# Fitting a helical minibinder to CheW

The surface covered by this binder is a patch of strands, loops and short helices on CheW, a chemotaxis protein from Myxococcota, where hydrophobic side chains lie among acidic ones. The binder, 65 residues long, laid two helices across it. All structures and outcomes described here were computed, and none was measured in an experiment.

Target sequence: MTGKVQKRATLVPSAPPKGRALKPSRANEISEFLAFGLGGEAFALPLNTVREILKVQPITEVPRARPYVLGILSVRGRITTVIDLRRRLRMADATSTKQSRILLVSSGDEIIGMLVDEVYQVYRLHEDEMEMAAVVAGDLSEYVFGIGRPGGGADGERETDDILILLDPEPLLKR

Starting binder: MSRDEEILEWLERYIRRYTERAERYIRAGDDENARAIIRILRILIAVFERRYARYLERLEREERQ

Computed backbone of the complex, before any changes:
Amino acid sequence: MTGKVQKRATLVPSAPPKGRALKPSRANEISEFLAFGLGGEAFALPLNTVREILKVQPITEVPRARPYVLGILSVRGRITTVIDLRRRLRMADATSTKQSRILLVSSGDEIIGMLVDEVYQVYRLHEDEMEMAAVVAGDLSEYVFGIGRPGGGADGERETDDILILLDPEPLLKR
Amino acid sequence: MSRDEEILEWLERYIRRYTERAERYIRAGDDENARAIIRILRILIAVFERRYARYLERLEREERQ
Repeated sequence: MTGKVQKRATLVPSAPPKGRALKPSRANEISEFLAFGLGGEAFALPLNTVREILKVQPITEVPRARPYVLGILSVRGRITTVIDLRRRLRMADATSTKQSRILLVSSGDEIIGMLVDEVYQVYRLHEDEMEMAAVVAGDLSEYVFGIGRPGGGADGERETDDILILLDPEPLLKR
Repeated sequence: MSRDEEILEWLERYIRRYTERAERYIRAGDDENARAIIRILRILIAVFERRYARYLERLEREERQ
């Protein structure tokens, strides 16, 4: 059981299709993450939570918003709040560059824009390439599933020896 | 080397790298980046501790069998 499962849909036991015996859990061992840069570190979000990647565009400021809220954008006629993910995670501020992007991220019915320093690539991580973290309230781990080591297997496909900090979008979307 | 041992060595390497980065930021007076790195370091340490506990439990089971 993952710590994020709470909720919206309860696991429903179902008969295995066609009456299969216990199967290797290989399909459950691979998760896809979109990696991006933030404060000189590599972070990642589950790919299925990223709806769209936008170039930075003018943002309408909102009075009295939380310090990490940059404002709002209209995306195809829908008003979307945009946050500065550096500020949300309490990292050092930086000026947007041409590499900066806004990720439209969803969890459940909520969609929010997140300004990031640049977008890297999609990583496919096996279960044994991820190490889950315990959540501590008021700590960065409140927003983090764990860490990933892309290409930590034998094949050497990783481009760097960096880690991925795996973010949970659900607490990031809460006000 | 067992899988747990490989993962623990990998985690130790990153813990060392992040400790060195935090020290460099502290020495430069860059408090915001130092604090950010230290928060990540806490995650790495927590992950290490969890893996290490699992490793010890497995060793105990293997000795009983």

At the start, helix 1 ran past CheW's D128, R149 and D161–I163 to E41, while helix 2 covered the target's L140, V144, I147 and I165. Each design below was made from the running best and compared with it. Swaps always refer to binder residues.

## Across both helices

The first design combined R3M with I40M and ranked far worse. The binder's R3 had formed a salt bridge with CheW's D128, and its I40 had rested against the target's E41 and I165. Methionine lacks both the charge of the first and the branching of the second, but the variant could not be placed reliably, so neither swap could be singled out.

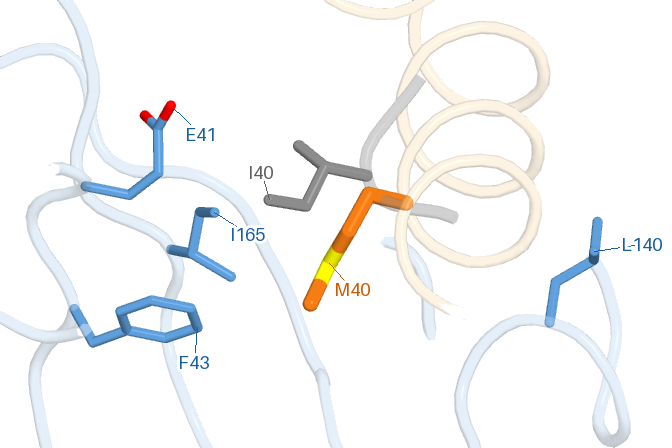
I40M near CheW's E41, F43, L140 and I165, with the old side chain in gray, the new one in orange and target residues in blue. The close-ups each come from a single predicted structure, whose polar contacts are dashed; the text goes by what most predictions agree on, which may be fewer bonds.

W10E, I40F, I43T and V47F together also ranked far worse. The original side chains had covered much of the site, including CheW's I147, I165, L140 and A133. Again the placement was uncertain. Putting charged or polar groups against hydrophobic surface may have been costly, as may the added bulk.

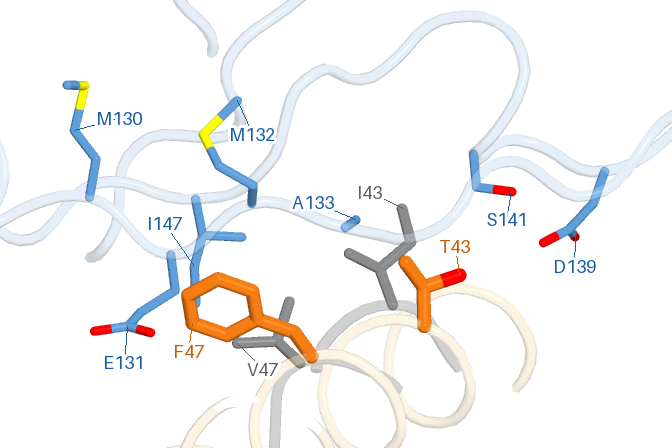
V47F and I43T laid onto the earlier pose, near CheW's E131, A133, S141 and I147.

L11I ranked about the same. The leucine had made no lasting contact with CheW, and the isoleucine only grazed the target's E131, so this helix 1 position seemed peripheral.

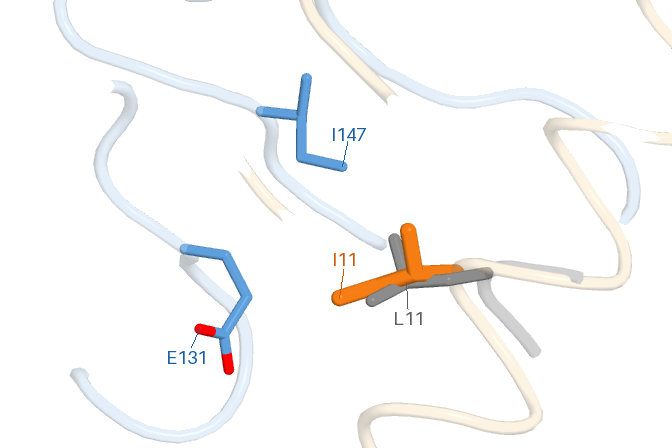
L11I near CheW's E131 and I147.

## Around CheW's D128–A134 stretch

Pairing R3E with V47F gave a design that ranked worse. Near the start of helix 1, glutamate replaced the salt bridge to CheW's D128 with a likely repulsion. On helix 2, phenylalanine reached beyond the target's E131 and A133 to M132, G146 and I147, while the binder's L44 lost touch with I147. Either swap could have been responsible.

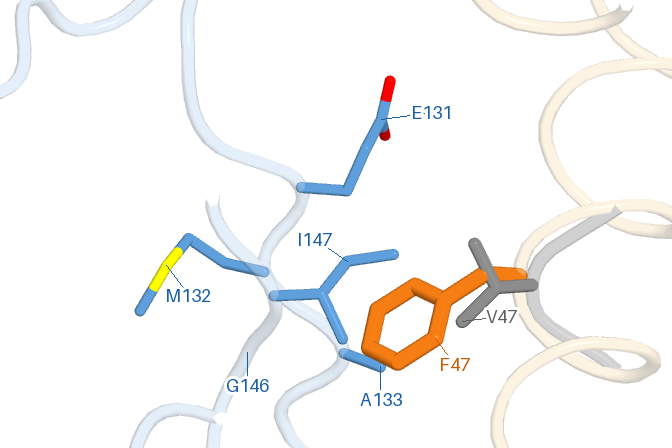
V47F near CheW's E131, A133, G146 and I147, with the old binder laid onto the new pose.

On its own, R50L ranked worse. Both the arginine and the leucine merely brushed CheW's M132, so local contacts did not explain the drop. A polar side chain may suit this edge of helix 2 better.

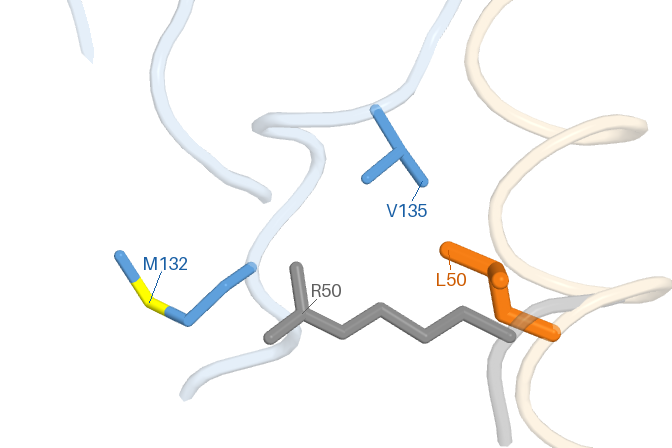
R50L near CheW's M132 and V135.

## The acidic loop and the flanks of helix 2

Y14Q ranked better and became the running best. The tyrosine on helix 1 had lain along CheW's D161–I163, hydrogen bonding to the backbone of both aspartates. Glutamine kept the bond to D161 and the contact with I163. Since it did better while touching less, a slimmer polar side chain probably fitted this loop more comfortably.

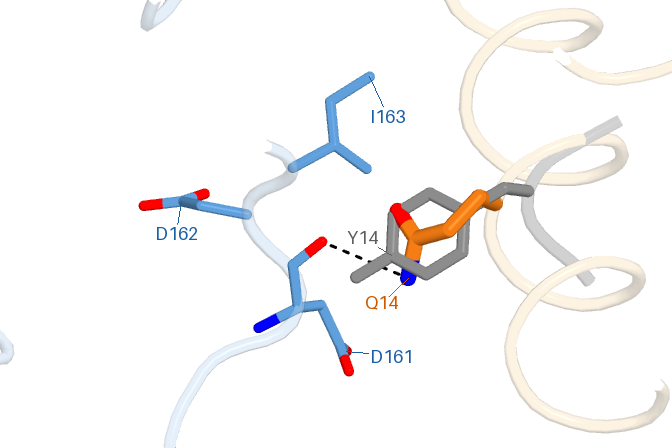
Y14Q beside CheW's D161, D162 and I163.

A design carrying W10Y, R39L, V47Y and R51K ranked far worse. The binder's Y10 no longer reached CheW's I147, and its L39 could not replace arginine's hydrogen bonds to the target backbone at L89 and R90. Its K51 kept the salt bridge to CheW's E131, and its Y47 added bonds to the backbone of A133 and G146. The binder also moved, and its I43 left the target's I147, so the new bonds came with losses elsewhere.

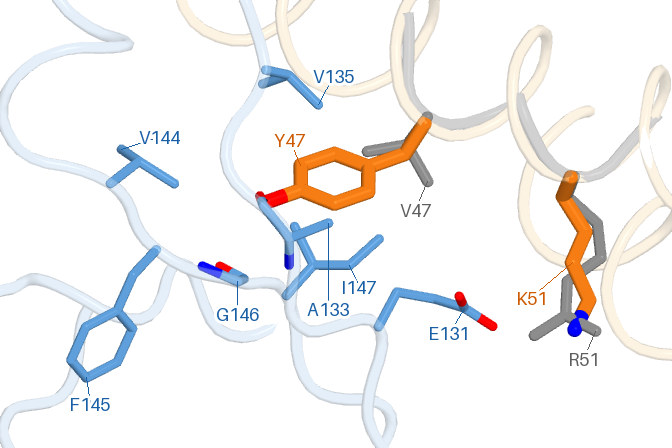
V47Y and R51K near CheW's E131, A133, G146 and I147, with the old binder laid onto the new pose.

The combination of Q14I, Y18N, R39V and R50V likewise ranked far worse. The swaps at binder positions 14, 18 and 39 gave up hydrogen bonds to CheW's D161, E41, L89 and R90. Valine at 50 met the target's A134, but the binder's I43 lost L140, S141 and I147. Both polar anchoring and hydrophobic coverage had thinned, with no one swap clearly to blame.

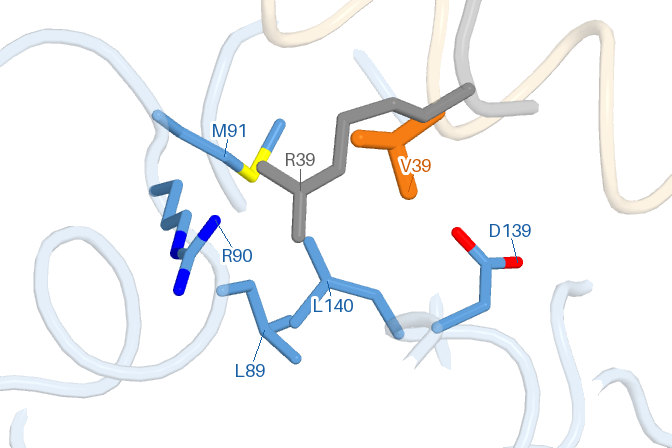
R39V near CheW's L89, R90 and L140.

## Near CheW's E41 and the central strands

With R21K and R42G, the design ranked better, and both swaps were carried forward. Lysine on helix 1 preserved the salt bridge to CheW's E41, whereas glycine on helix 2 gave up the one to D139. The binder's I7 and I37 gained contacts with the target's R149 and E41, respectively. The D139 bridge was apparently dispensable, though the source of the gain remained unclear.

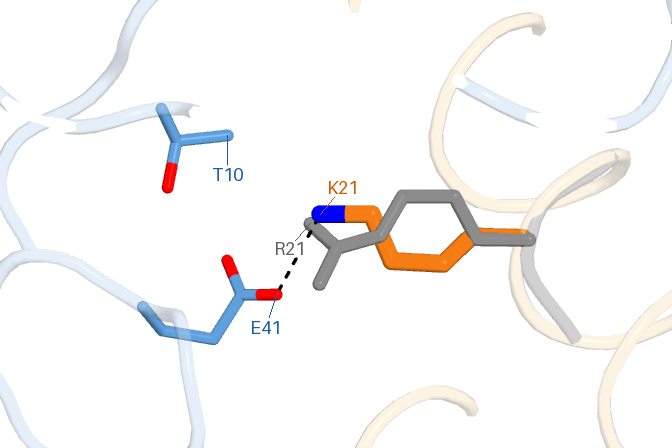
R21K near CheW's T10 and E41, with the old binder laid onto the new pose.

Q14K, Y18S, V47F and R50M, applied together, ranked far worse. The binder's K14 traded the bond to CheW's D161 for a salt bridge to E41, its S18 fell short of the target, and its M50 lost a hydrogen bond that arginine had by then formed to the backbone of M132. Its F47 spread onto the target's G146 and I147 as the binder repositioned and its own I43 left I147. Every design with an aromatic residue at 47 had fared badly, hinting at crowding, although each carried other swaps too.

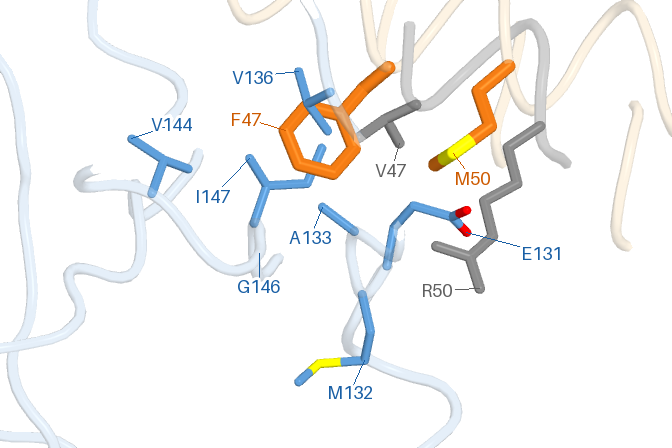
V47F and R50M near CheW's E131, M132, A133, G146 and I147.

For I7V with R50Q, the ranking was essentially unchanged. Valine on helix 1 touched CheW's E131 instead of R149. Glutamine kept the bond to the target's M132 backbone and added one to A134, suggesting that binder position 50 could manage with a neutral hydrogen-bonding group.

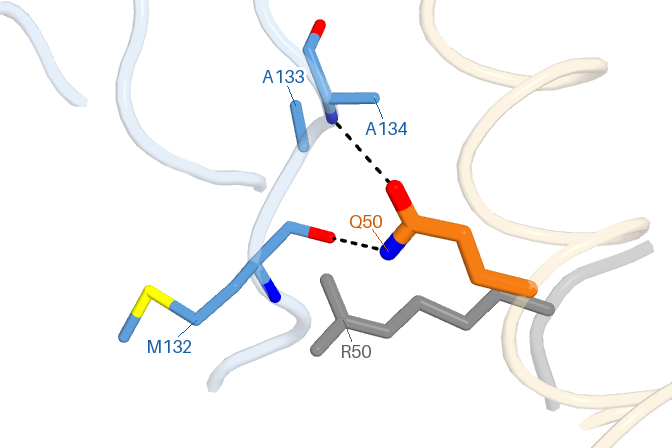
R50Q beside CheW's M132, A133 and A134.

Y18R plus V47I ranked level with the running best and was not adopted. Arginine turned tyrosine's hydrogen bond to CheW's E41 into salt bridges with E41 and D162, while still lying against I163. Isoleucine reached the target's I147, but the binder's I43 lost that contact, so the coverage may simply have changed hands.

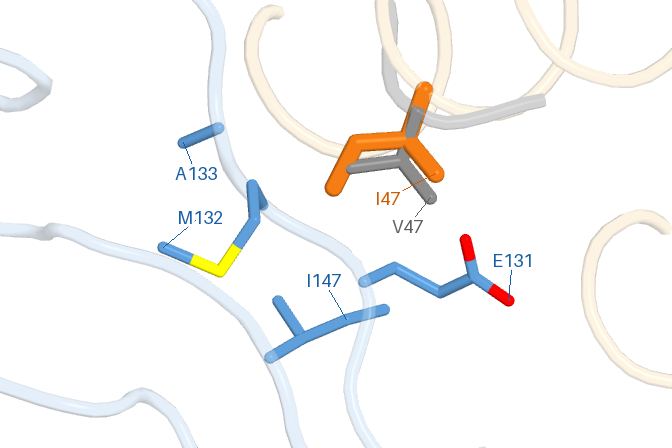
V47I near CheW's E131, M132, A133 and I147.

When Y18R and V47I were joined by A36M and I43L, the design ranked better, and all four swaps entered the running best. The binder's R18 again bridged CheW's E41 and D162, and its I47 again met I147. Methionine at 36, where alanine had been making no consistent contact, reached the target's M91 and L140. Leucine at 43 kept only V144. Comparison with the previous design pointed to A36M, I43L or both, plausibly because methionine's long, flexible chain covered hydrophobic surface beyond alanine's reach.

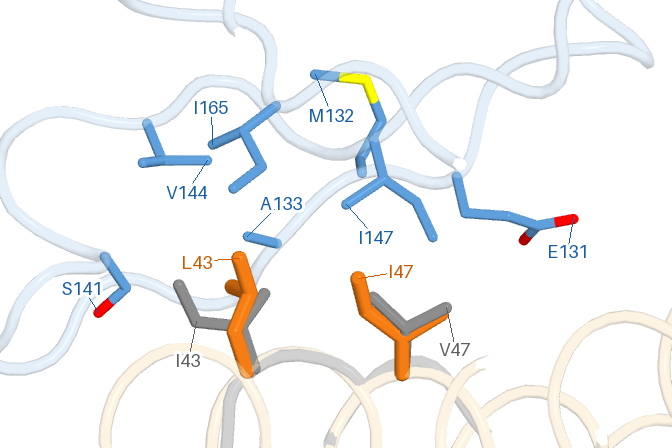
I43L and V47I near CheW's E131, S141, V144 and I147.

## Helix 1 along D161–I163

Q14W ranked worse. Tryptophan lay against CheW's D161–I163 but lacked glutamine's hydrogen bond to the backbone, and the binder's W10 and R13 lost their polar links to D161. Together with the earlier tyrosine, this suggested that large rings suited position 14 poorly.

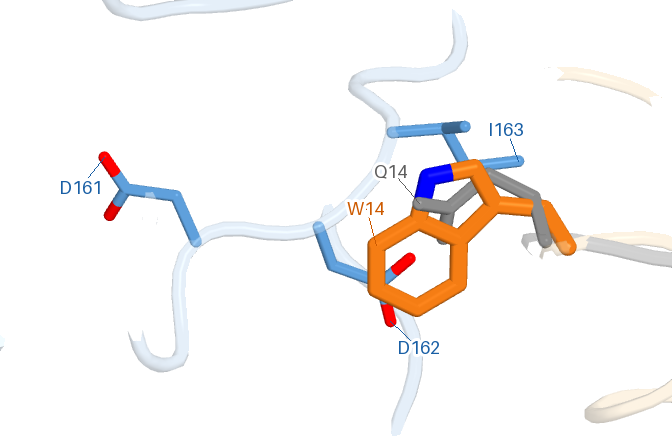
Q14W beside CheW's D161, D162 and I163.

The design with W10N ranked worse as well. Tryptophan had spanned CheW's I147, R149 and I163 and hydrogen bonded to D161, whereas asparagine touched only R149. Here a broad ring seemed useful, probably because it covered hydrophobic surface while also offering a hydrogen-bond donor.

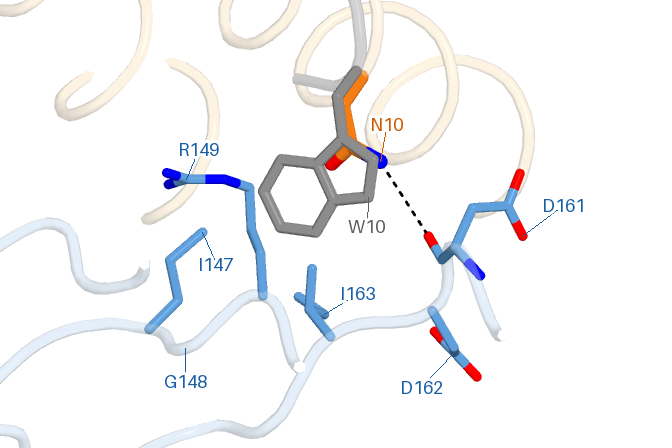
W10N near CheW's I147, R149, D161 and I163.

R18K made no real difference to the ranking. Lysine retained the salt bridge to CheW's E41 and the contact with I163, so the lost bridge to D162 appeared to matter little.

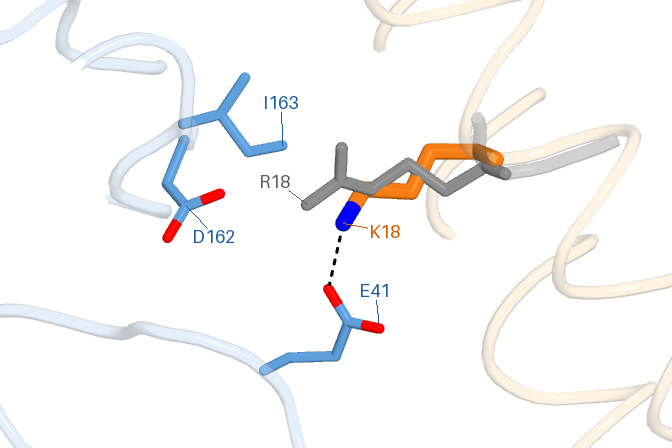
R18K near CheW's E41, D162 and I163.

R17K, too, ranked about the same and was not kept. Lysine preserved the hydrogen bond to the backbone of CheW's D161 without arginine's salt bridge, suggesting that this charge pair was also optional.

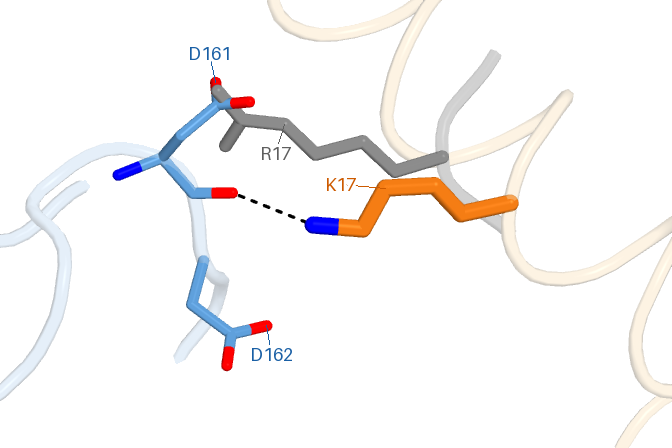
R17K beside CheW's D161 and D162.

## What CheW wants from a binder

The best design overall carried Y14Q, Y18R, R21K, A36M, R42G, I43L and V47I. It ranked far better than the start, and its interface was predicted with confidence.

Final binder: MSRDEEILEWLERQIRRRTEKAERYIRAGDDENARMIIRILGLLIAIFERRYARYLERLEREERQ

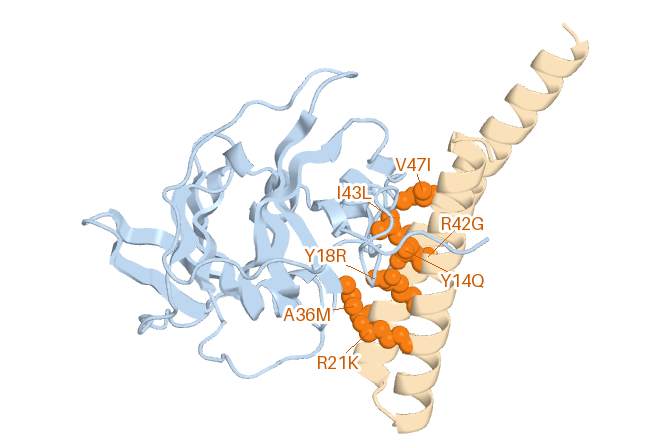
The final complex, with CheW in pale blue, the binder in pale orange and side chains that differ from the start as orange spheres.

On helix 1, the predictions favored tryptophan at position 10, across CheW's I147 and I163, and glutamine at 14, bonded to the backbone of D161. Both had support from single swaps. Long basic side chains at binder positions 17, 18 and 21 complemented the target's D161 and E41, with lysine and arginine about equal at 17 and 18.

On helix 2, the predictions favored nonaromatic hydrophobic side chains at 36, 40, 43, 44 and 47, covering CheW's M91, L140, V144, I147, I163 and I165. Around them, the binder's R39 and R50 bonded to target backbone, and its R51 paired with E131. Most of these preferences rested on combined swaps or modelled contacts alone and were less certain.

The predictions argued against a small polar residue at binder position 10, large rings at 14 and leucine at 50. More tentatively, they disfavored aromatics at 47, losing arginine at 39 and placing an acid at 3, opposite CheW's D128. Extra contacts alone did not ensure a better rank, so each new side chain was best judged alongside what its neighbors lost.